Client: The target is a calponin-homology (CH) domain-containing protein from Deuterostomia.

Target sequence: MNVRAPDERDRVQKKTFTKWVNKHLMKVRKHINDLYEDLRDGHNLISLLEVLSGIKLPREKGRMRFHRLQNVQIALDFLKQRQVKLVNIRNDDITDGNPKLTLGLIWTIILHFQLVKEIRSMS

Starting nanobody sequence: QVQLVETGGGSVQAGDSLTLSCAASERSISTAPMGWYRQVPGKEREPVAALGPLIGDTNYADSVEGRFTISRDNAKNTMYLRMSSLKPEDTAVYYCAAVVMDAGGDSTDYWGQGTQVTVSS

Predicted complex (target, then binder):
């Protein structure tokens, strides 16, 4: 049996998570082409959370690294306020396009908004 | 189609250990986001533990951290919850759940039937 290398598993997850993200972003007429590049400035991440939650979030309009870090932090803080645990994921991990930590963030968002939200609607 | 089946529940005394298993049907769930949830009668179902994308990136509810361990054996297509130092407050029906995605980005949520854990003082 061939044990899949981590980068192959990551490649499959990247593709499927990208399409999942785009299905939500299309509701606000946005699209990402590369999961690891197109979340770095925080704008698409904030938009995703706005679509999933129905809550408007602030954002910085500047283009410097400080502004990008702030936008990612706004998204991460929103998740923390909703009791989502973000194990070992910092804003610079996302702003720098770290593949594994970007996948981990989307994984965590999927679990929260798919399963935790479903639980609340059932009770 | 995926079916999730929990086993390993039962009645134990406070301080005891149990291990729950969540076996998936013939489809691989090795890349699926998944975790363990529990429901105490009269309360909302709540998250207990979730797998992270990397081994060691697991996530636990505060009430179980340090006592429970989630793991996955991809070869057996099975997720586990090792529960130690059990307390009466851990009494609940435990469910495993997974979000399985296809190549088009469509997702389907799967839940097991649940397994009862009862901890007597």
């Amino acid at each position: 049996m061939n044990v899949r290398a981590p980068d192959e598993r990551d490649r499959v997850q990247k593709k499927t998570f990208t399409k999942w993200v785009n299905k939500h972003l299309m509701k606000v007429r946005k699209h990402i082409n590369d999961l690891y590049e197109d979340l770095r400035d925080g704008h698409n991440l904030i938009s995703l959370l706005e679509v999933l939650s129905g809550i408007k979030l602030p954002r910085e309009k500047g283009r410097m690294r400080f502004h990008r870090l702030q936008n990612v932090q706004i998204a991460l803080d929103f998740l923390k306020q909703r009791q989502v645990k973000l194990v070992n994921i910092r804003n610079d991990d996302i702003t720098d396009g770290n593949p594994k930590l970007t996948l981990g963030l989307i994984w965590t968002i999927i679990l929260h908004f798919q399963l935790v939200k479903e639980i609340r609607s059932m009770s | 189609q995926v079916q999730l089946v929990e086993t390993g529940g039962g009645s134990v005394q406070a301080g005891d250990s149990l291990t729950l298993s969540c076996a998936a049907s013939e489809r691989s769930i090795s890349t699926a986001p998944m975790g363990w949830y529990r429901q105490v009668p009269g309360k909302e179902r709540e998250p207990v533990a979730a797998l992270g994308p990397l081994i060691g990136d697991t996530n636990y509810a505060d009430s179980v951290e340090g006592r429970f361990t989630i793991s996955r054996d991809n070869a057996k297509n099975t997720m586990y919850l090792r529960m130690s130092s059990l307390k009466p407050e851990d009494t609940a029906v435990y469910y495993c759940a997974a979000v399985v995605m296809d190549a088009g980005g469509d997702s389907t949520d799967y839940w097991g039937q649940g397994t009862q854990v009862t901890v007597s003082s």

Consultant: Every structure and outcome here is a computed prediction, not a measurement.

Client: Is the binder's D106->E edit expected to keep, gain or lose binding?

Consultant: Likely to keep it, so the starting design remains the incumbent. Either acid at this CDR3 position forms a salt bridge with target K23. The longer glutamate also rests against that lysine, without evident benefit.

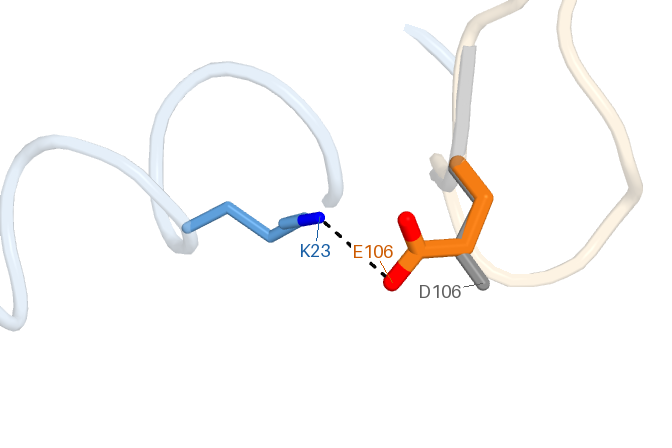
D106->E beside target K23, with the old side chain gray, the new one orange and the target blue. Throughout, dashed lines are the polar contacts of just the one model drawn; the text follows the consensus of the predictions, so the two can differ.

Client: Does T31->N with N59->T outperform the incumbent?

Consultant: Yes, it is predicted to, and both edits carry forward. In CDR1, position 31 stays against target R9 but lets go of Q13. In CDR2, position 59 trades a hydrogen bond to target K85's backbone for contact with V87, which may suit threonine's methyl group. Neither edit can be credited alone.

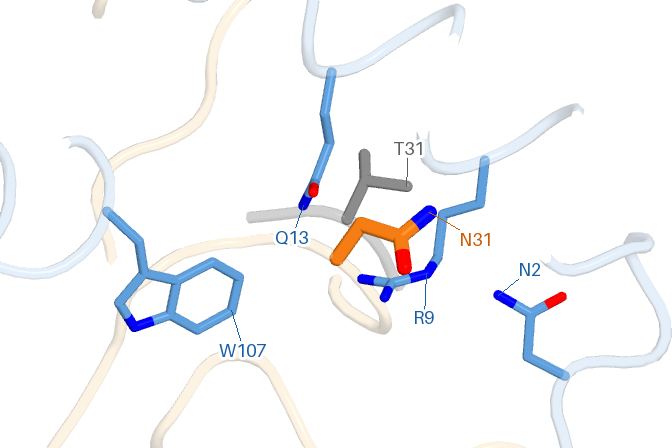
T31->N near target R9 and Q13.

Client: Say whether V99->F hurts or helps binding.

Consultant: It hurts predicted binding badly. This CDR3 valine nestles against target I110, Q114 and L115. With phenylalanine, no reliable binding arrangement emerges, perhaps because the ring cannot fit.

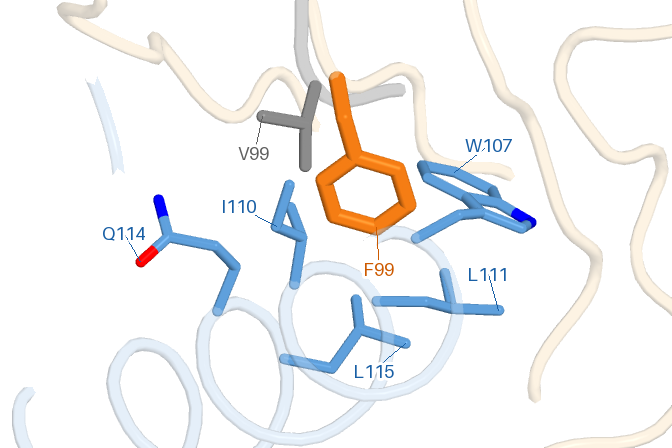
V99->F among target I110, Q114 and L115.

Client: So if I introduce N31->T and S107->T, does binding go down?

Consultant: Yes, modelled binding drops. Position 31 exchanges contact with target R9 for a backbone hydrogen bond to Q13. CDR3 position 107 keeps its hydrogen bond to target Q114, but binder D109 loses its own. Either edit could be responsible.

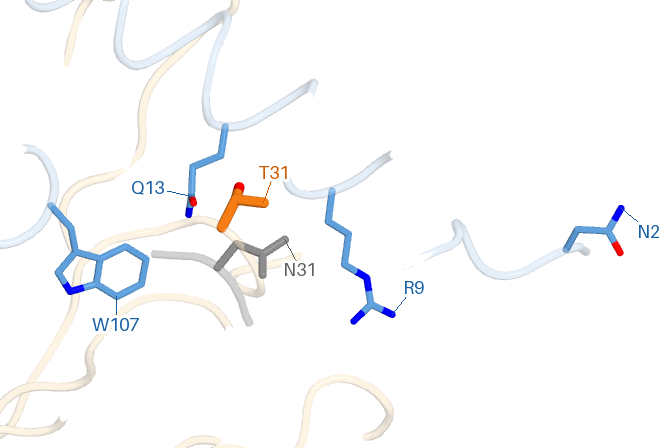
N31->T near target R9 and Q13.

Client: Might S30->T with G105->N bind more poorly?

Consultant: Yes, far poorer binding is expected, with no dependable placement. S30 in CDR1 has no consistent target contact, while G105 in CDR3 grazes target T16, K19 and W20. That loop may need glycine's flexibility or small size.

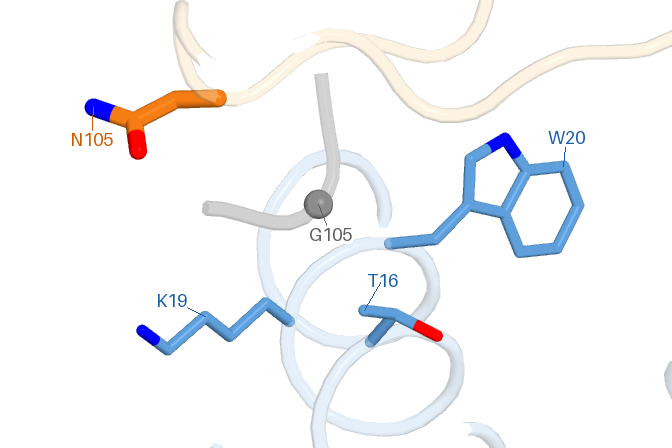
G105->N laid onto the earlier design's pose, near target T16, K19 and W20.

Client: Up, down, or flat: binding after T59->I and S107->Y?

Consultant: Far down, in the prediction. Position 59 loses target V87. The tyrosine gives up the bond to target Q114 and reaches T16, F17, W20 and I110, while binder M101 loses target F17 and W20. The ring may be displacing a useful neighbour. Binder N31 also leaves target R9.

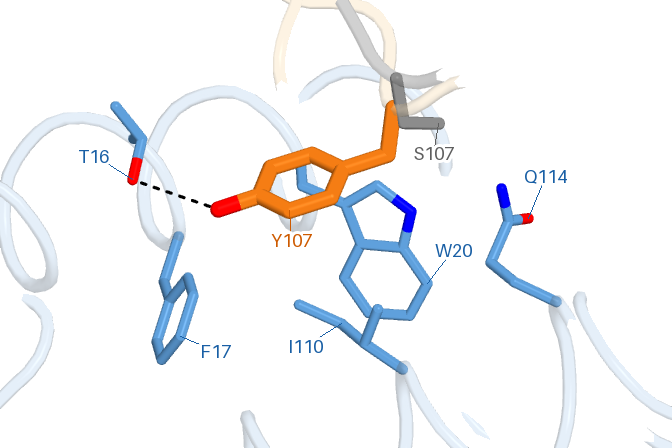
S107->Y among target T16, F17, W20, I110 and Q114.

Client: Should A32->F with S107->N keep, gain or lose binding?

Consultant: Likely to lose a great deal. CDR1 position 32 only brushes target W107 either way. Position 107 keeps its hydrogen bond to target Q114 and adds one to K23, while binder Y60 loses its backbone bond to target K85. These contacts hardly explain the size of the loss.

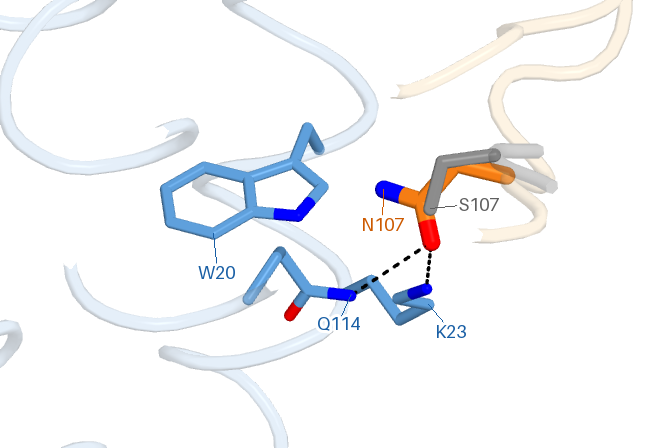
S107->N near target K23 and Q114.

Client: Does A103->Y outperform the incumbent?

Consultant: No, they are predicted to perform alike, so alanine stays. This CDR3 position swaps a backbone hydrogen bond to target K19 for packing against V12, K15 and T16, apparently an even trade.

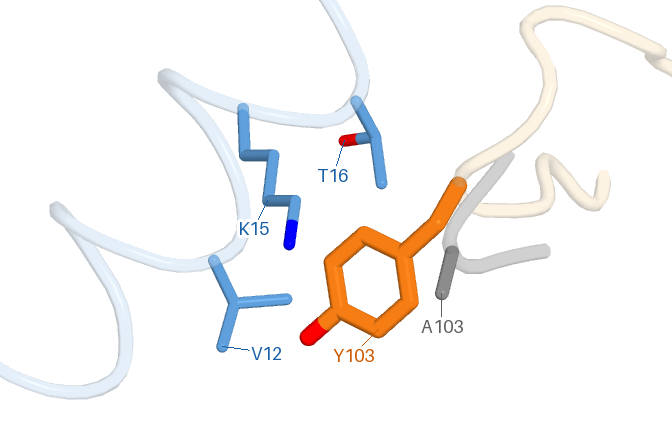
A103->Y beside target V12, K15 and T16.

Client: Say whether P33->Q with A97->I hurts or helps.

Consultant: It hurts computed binding severely, leaving the binder's placement uncertain. P33 in CDR1 lies against target W107 and L111, and A97 in CDR3 against target L115. This hydrophobic surface may reject a polar amide, extra bulk or both.

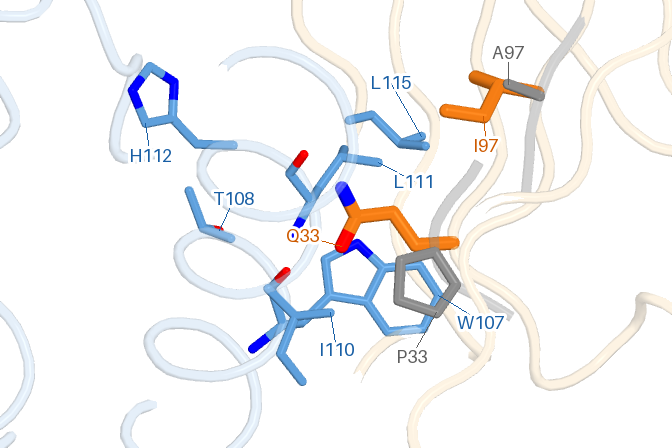
P33->Q and A97->I laid onto the earlier design's pose, near target W107, L111 and L115.

Client: If I introduce D57->W and G105->L, does binding go down?

Consultant: Yes, predicted binding drops steeply. CDR2 position 57 goes from skimming target V87 to resting on L101, while position 105 loses its light touch on target T16, K19 and W20. Both designs replacing G105 fare badly, though each carries another edit.

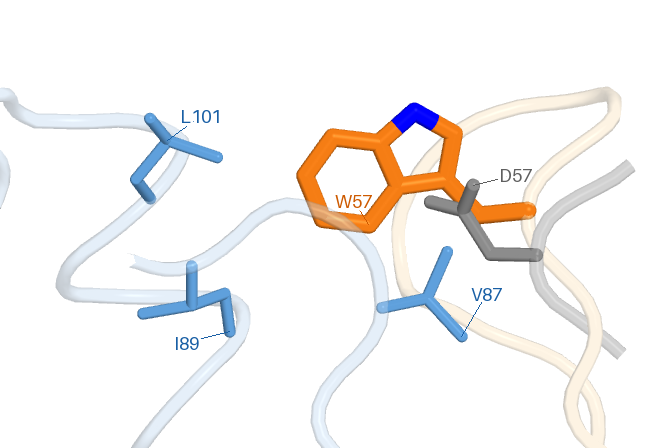
D57->W near target V87 and L101.

Client: Might N31->E with T59->D bind more poorly?

Consultant: Yes, much poorer binding is expected. The acids still touch target R9 and K85 respectively, but neither forms a salt bridge, and position 59 loses target V87. Shielding charges from water without pairing them may be costly.

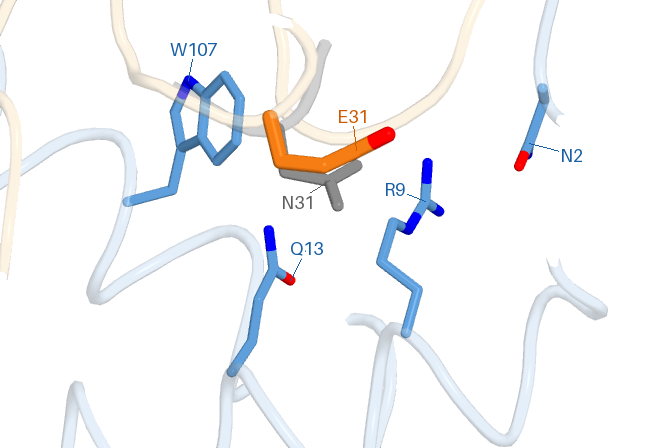
N31->E near target R9 and Q13.

Client: Up, down, or flat after P33->A and L51->H?

Consultant: Sharply down, by prediction, with no trustworthy complex. In the incumbent, P33 touches target W107 and L111, and L51 in CDR2 bonds to that tryptophan through its backbone. Losing proline's rigid ring or leucine's nonpolar side chain could unsettle this patch.

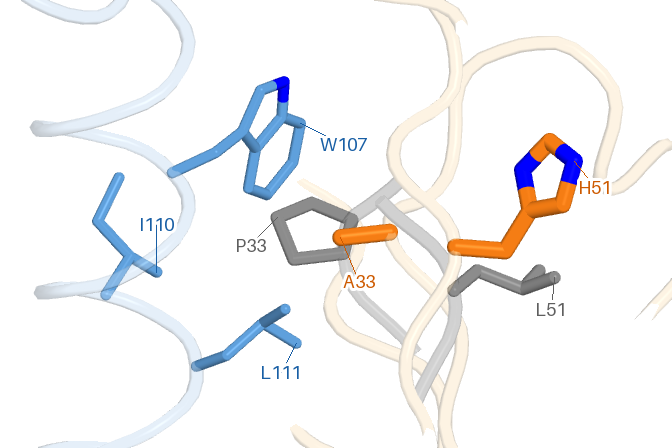
P33->A and L51->H laid onto the earlier design's pose, near target W107, I110 and L111.

Client: Is L51->M with M101->T expected to keep, gain or lose binding?

Consultant: Likely to lose heavily, and the binder finds no convincing placement. M101 in CDR3 spans target F17, W20 and I110, a hydrophobic patch that threonine is probably too short and polar to cover. Replacing L51 beside target W107 may also contribute.

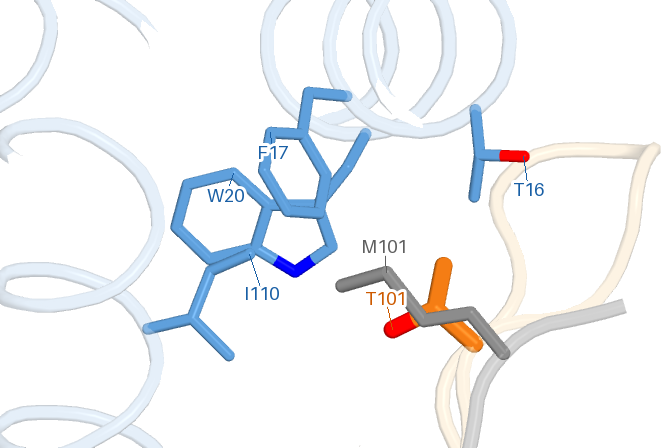
M101->T laid onto the earlier design's pose, near target F17, W20 and I110.

Client: Does N31->D with G52->W outperform the incumbent?

Consultant: No, it is predicted to underperform greatly. Position 31 leaves target R9, and the new CDR2 tryptophan only grazes target V87, W107 and T108. The binder shifts, separating its L51 from target W107 and its P53 from target G104. There may be little room where the glycine sits.

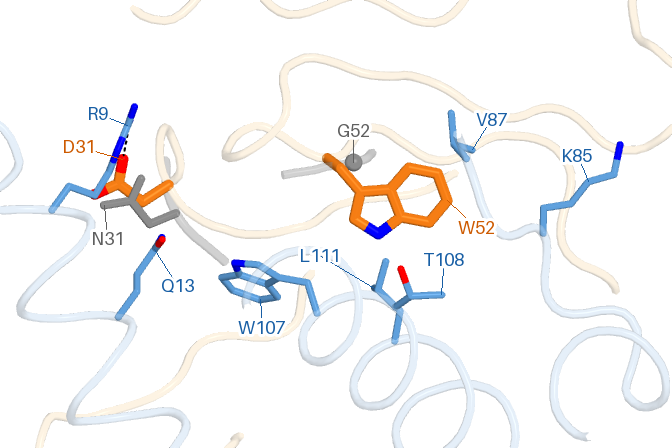
N31->D and G52->W near target R9, V87, W107 and T108.

Client: Say whether P53->W hurts or helps.

Consultant: It helps predicted binding greatly, and this design becomes the incumbent. The CDR2 proline touches target G104 and W107. Tryptophan keeps both and adds target R9, D10, Q13 and L103, with a hydrogen bond to D10 and a backbone one to R9. Its broad ring, carrying a hydrogen-bond donor, seems to fill space between two helices. Binder D57 also settles against target V87.

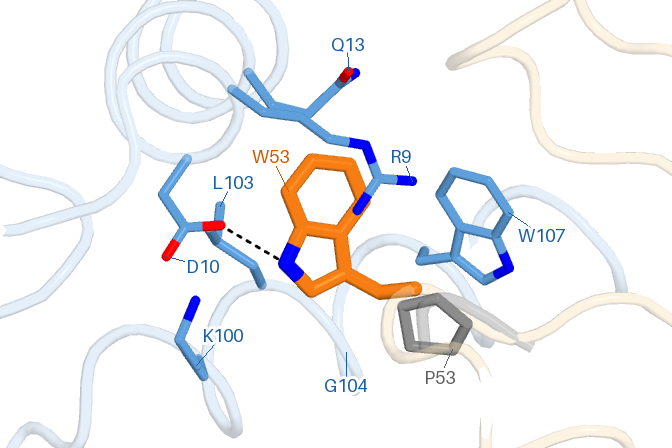
P53->W among target R9, D10, Q13, L103, G104 and W107.

Client: So if I introduce L54->K, does binding go down?

Consultant: No, modelled binding holds steady, and leucine stays. Either CDR2 residue leans on target K100, lysine presumably through its hydrocarbon stem. Binder framework residues Y37, R45 and W111 gain contact with target I119, to no clear advantage.

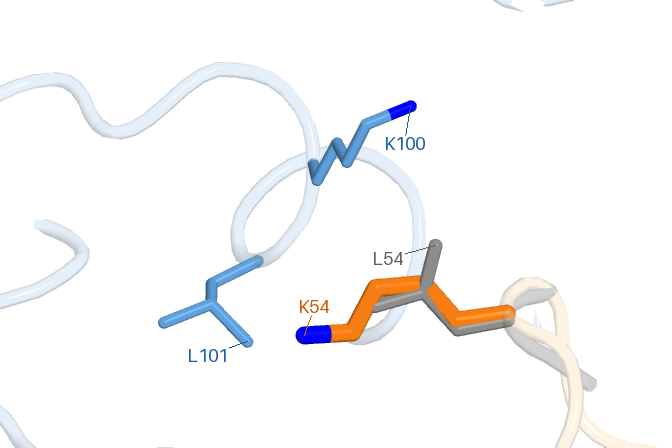
L54->K beside target K100 and L101.

Client: Might N31->I with W53->I bind more poorly?

Consultant: Yes, far poorer binding is expected. Position 31 gains target V12 and Q13 but loses its hydrogen bond to R9. Position 53 keeps target Q13, L103, G104 and W107 but loses R9 and D10. Hydrophobic contact alone seems insufficient, though the edits cannot be separated.

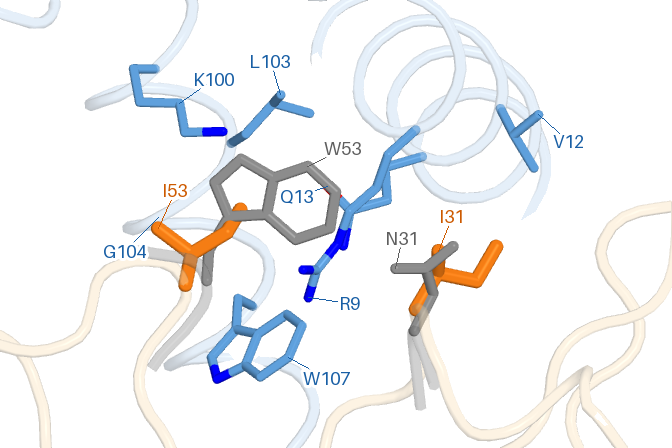
W53->I and N31->I near target R9, V12, Q13, L103 and W107.

Client: Which design is best overall?

Consultant: The one carrying T31->N, N59->T and P53->W, predicted to bind far better than the start.

Final sequence: QVQLVETGGGSVQAGDSLTLSCAASERSISNAPMGWYRQVPGKEREPVAALGWLIGDTTYADSVEGRFTISRDNAKNTMYLRMSSLKPEDTAVYYCAAVVMDAGGDSTDYWGQGTQVTVSS

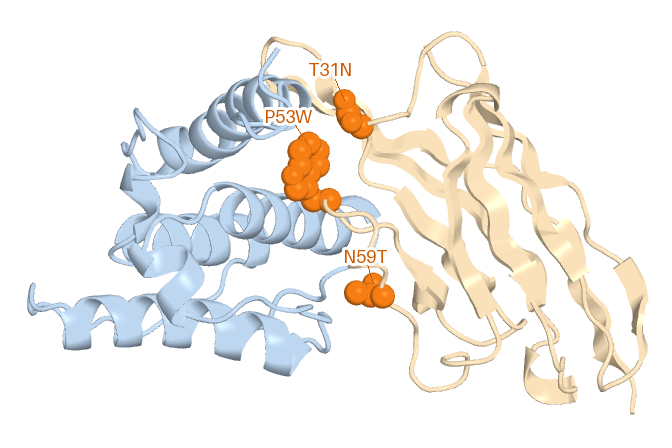
The final complex, with the target pale blue, the binder pale orange and side chains differing from the start as orange spheres.

Client: What does this target want from a binder?

Consultant: Most clearly, the predictions favor tryptophan at binder position 53, packing between target R9 and W107 and hydrogen-bonding to D10. They also favor the neutral polar pair N31 and T59, beside target R9 and K85.

Compact nonpolar binder residues P33, A97 and V99 cover the target helix from W107 to L115, while the binder's longer M101 reaches target F17 and W20. Binder S107 and D109 hydrogen-bond to target Q114, and either acid at binder 106 pairs with target K23. Binder positions 54 and 103 tolerate the replacements tried.

The predictions disfavor phenylalanine at binder 99. Less certainly, because those edits come in pairs, they argue against acids at 31 and 59 and against replacing the binder's P33, L51, G52, M101, G105 or S107.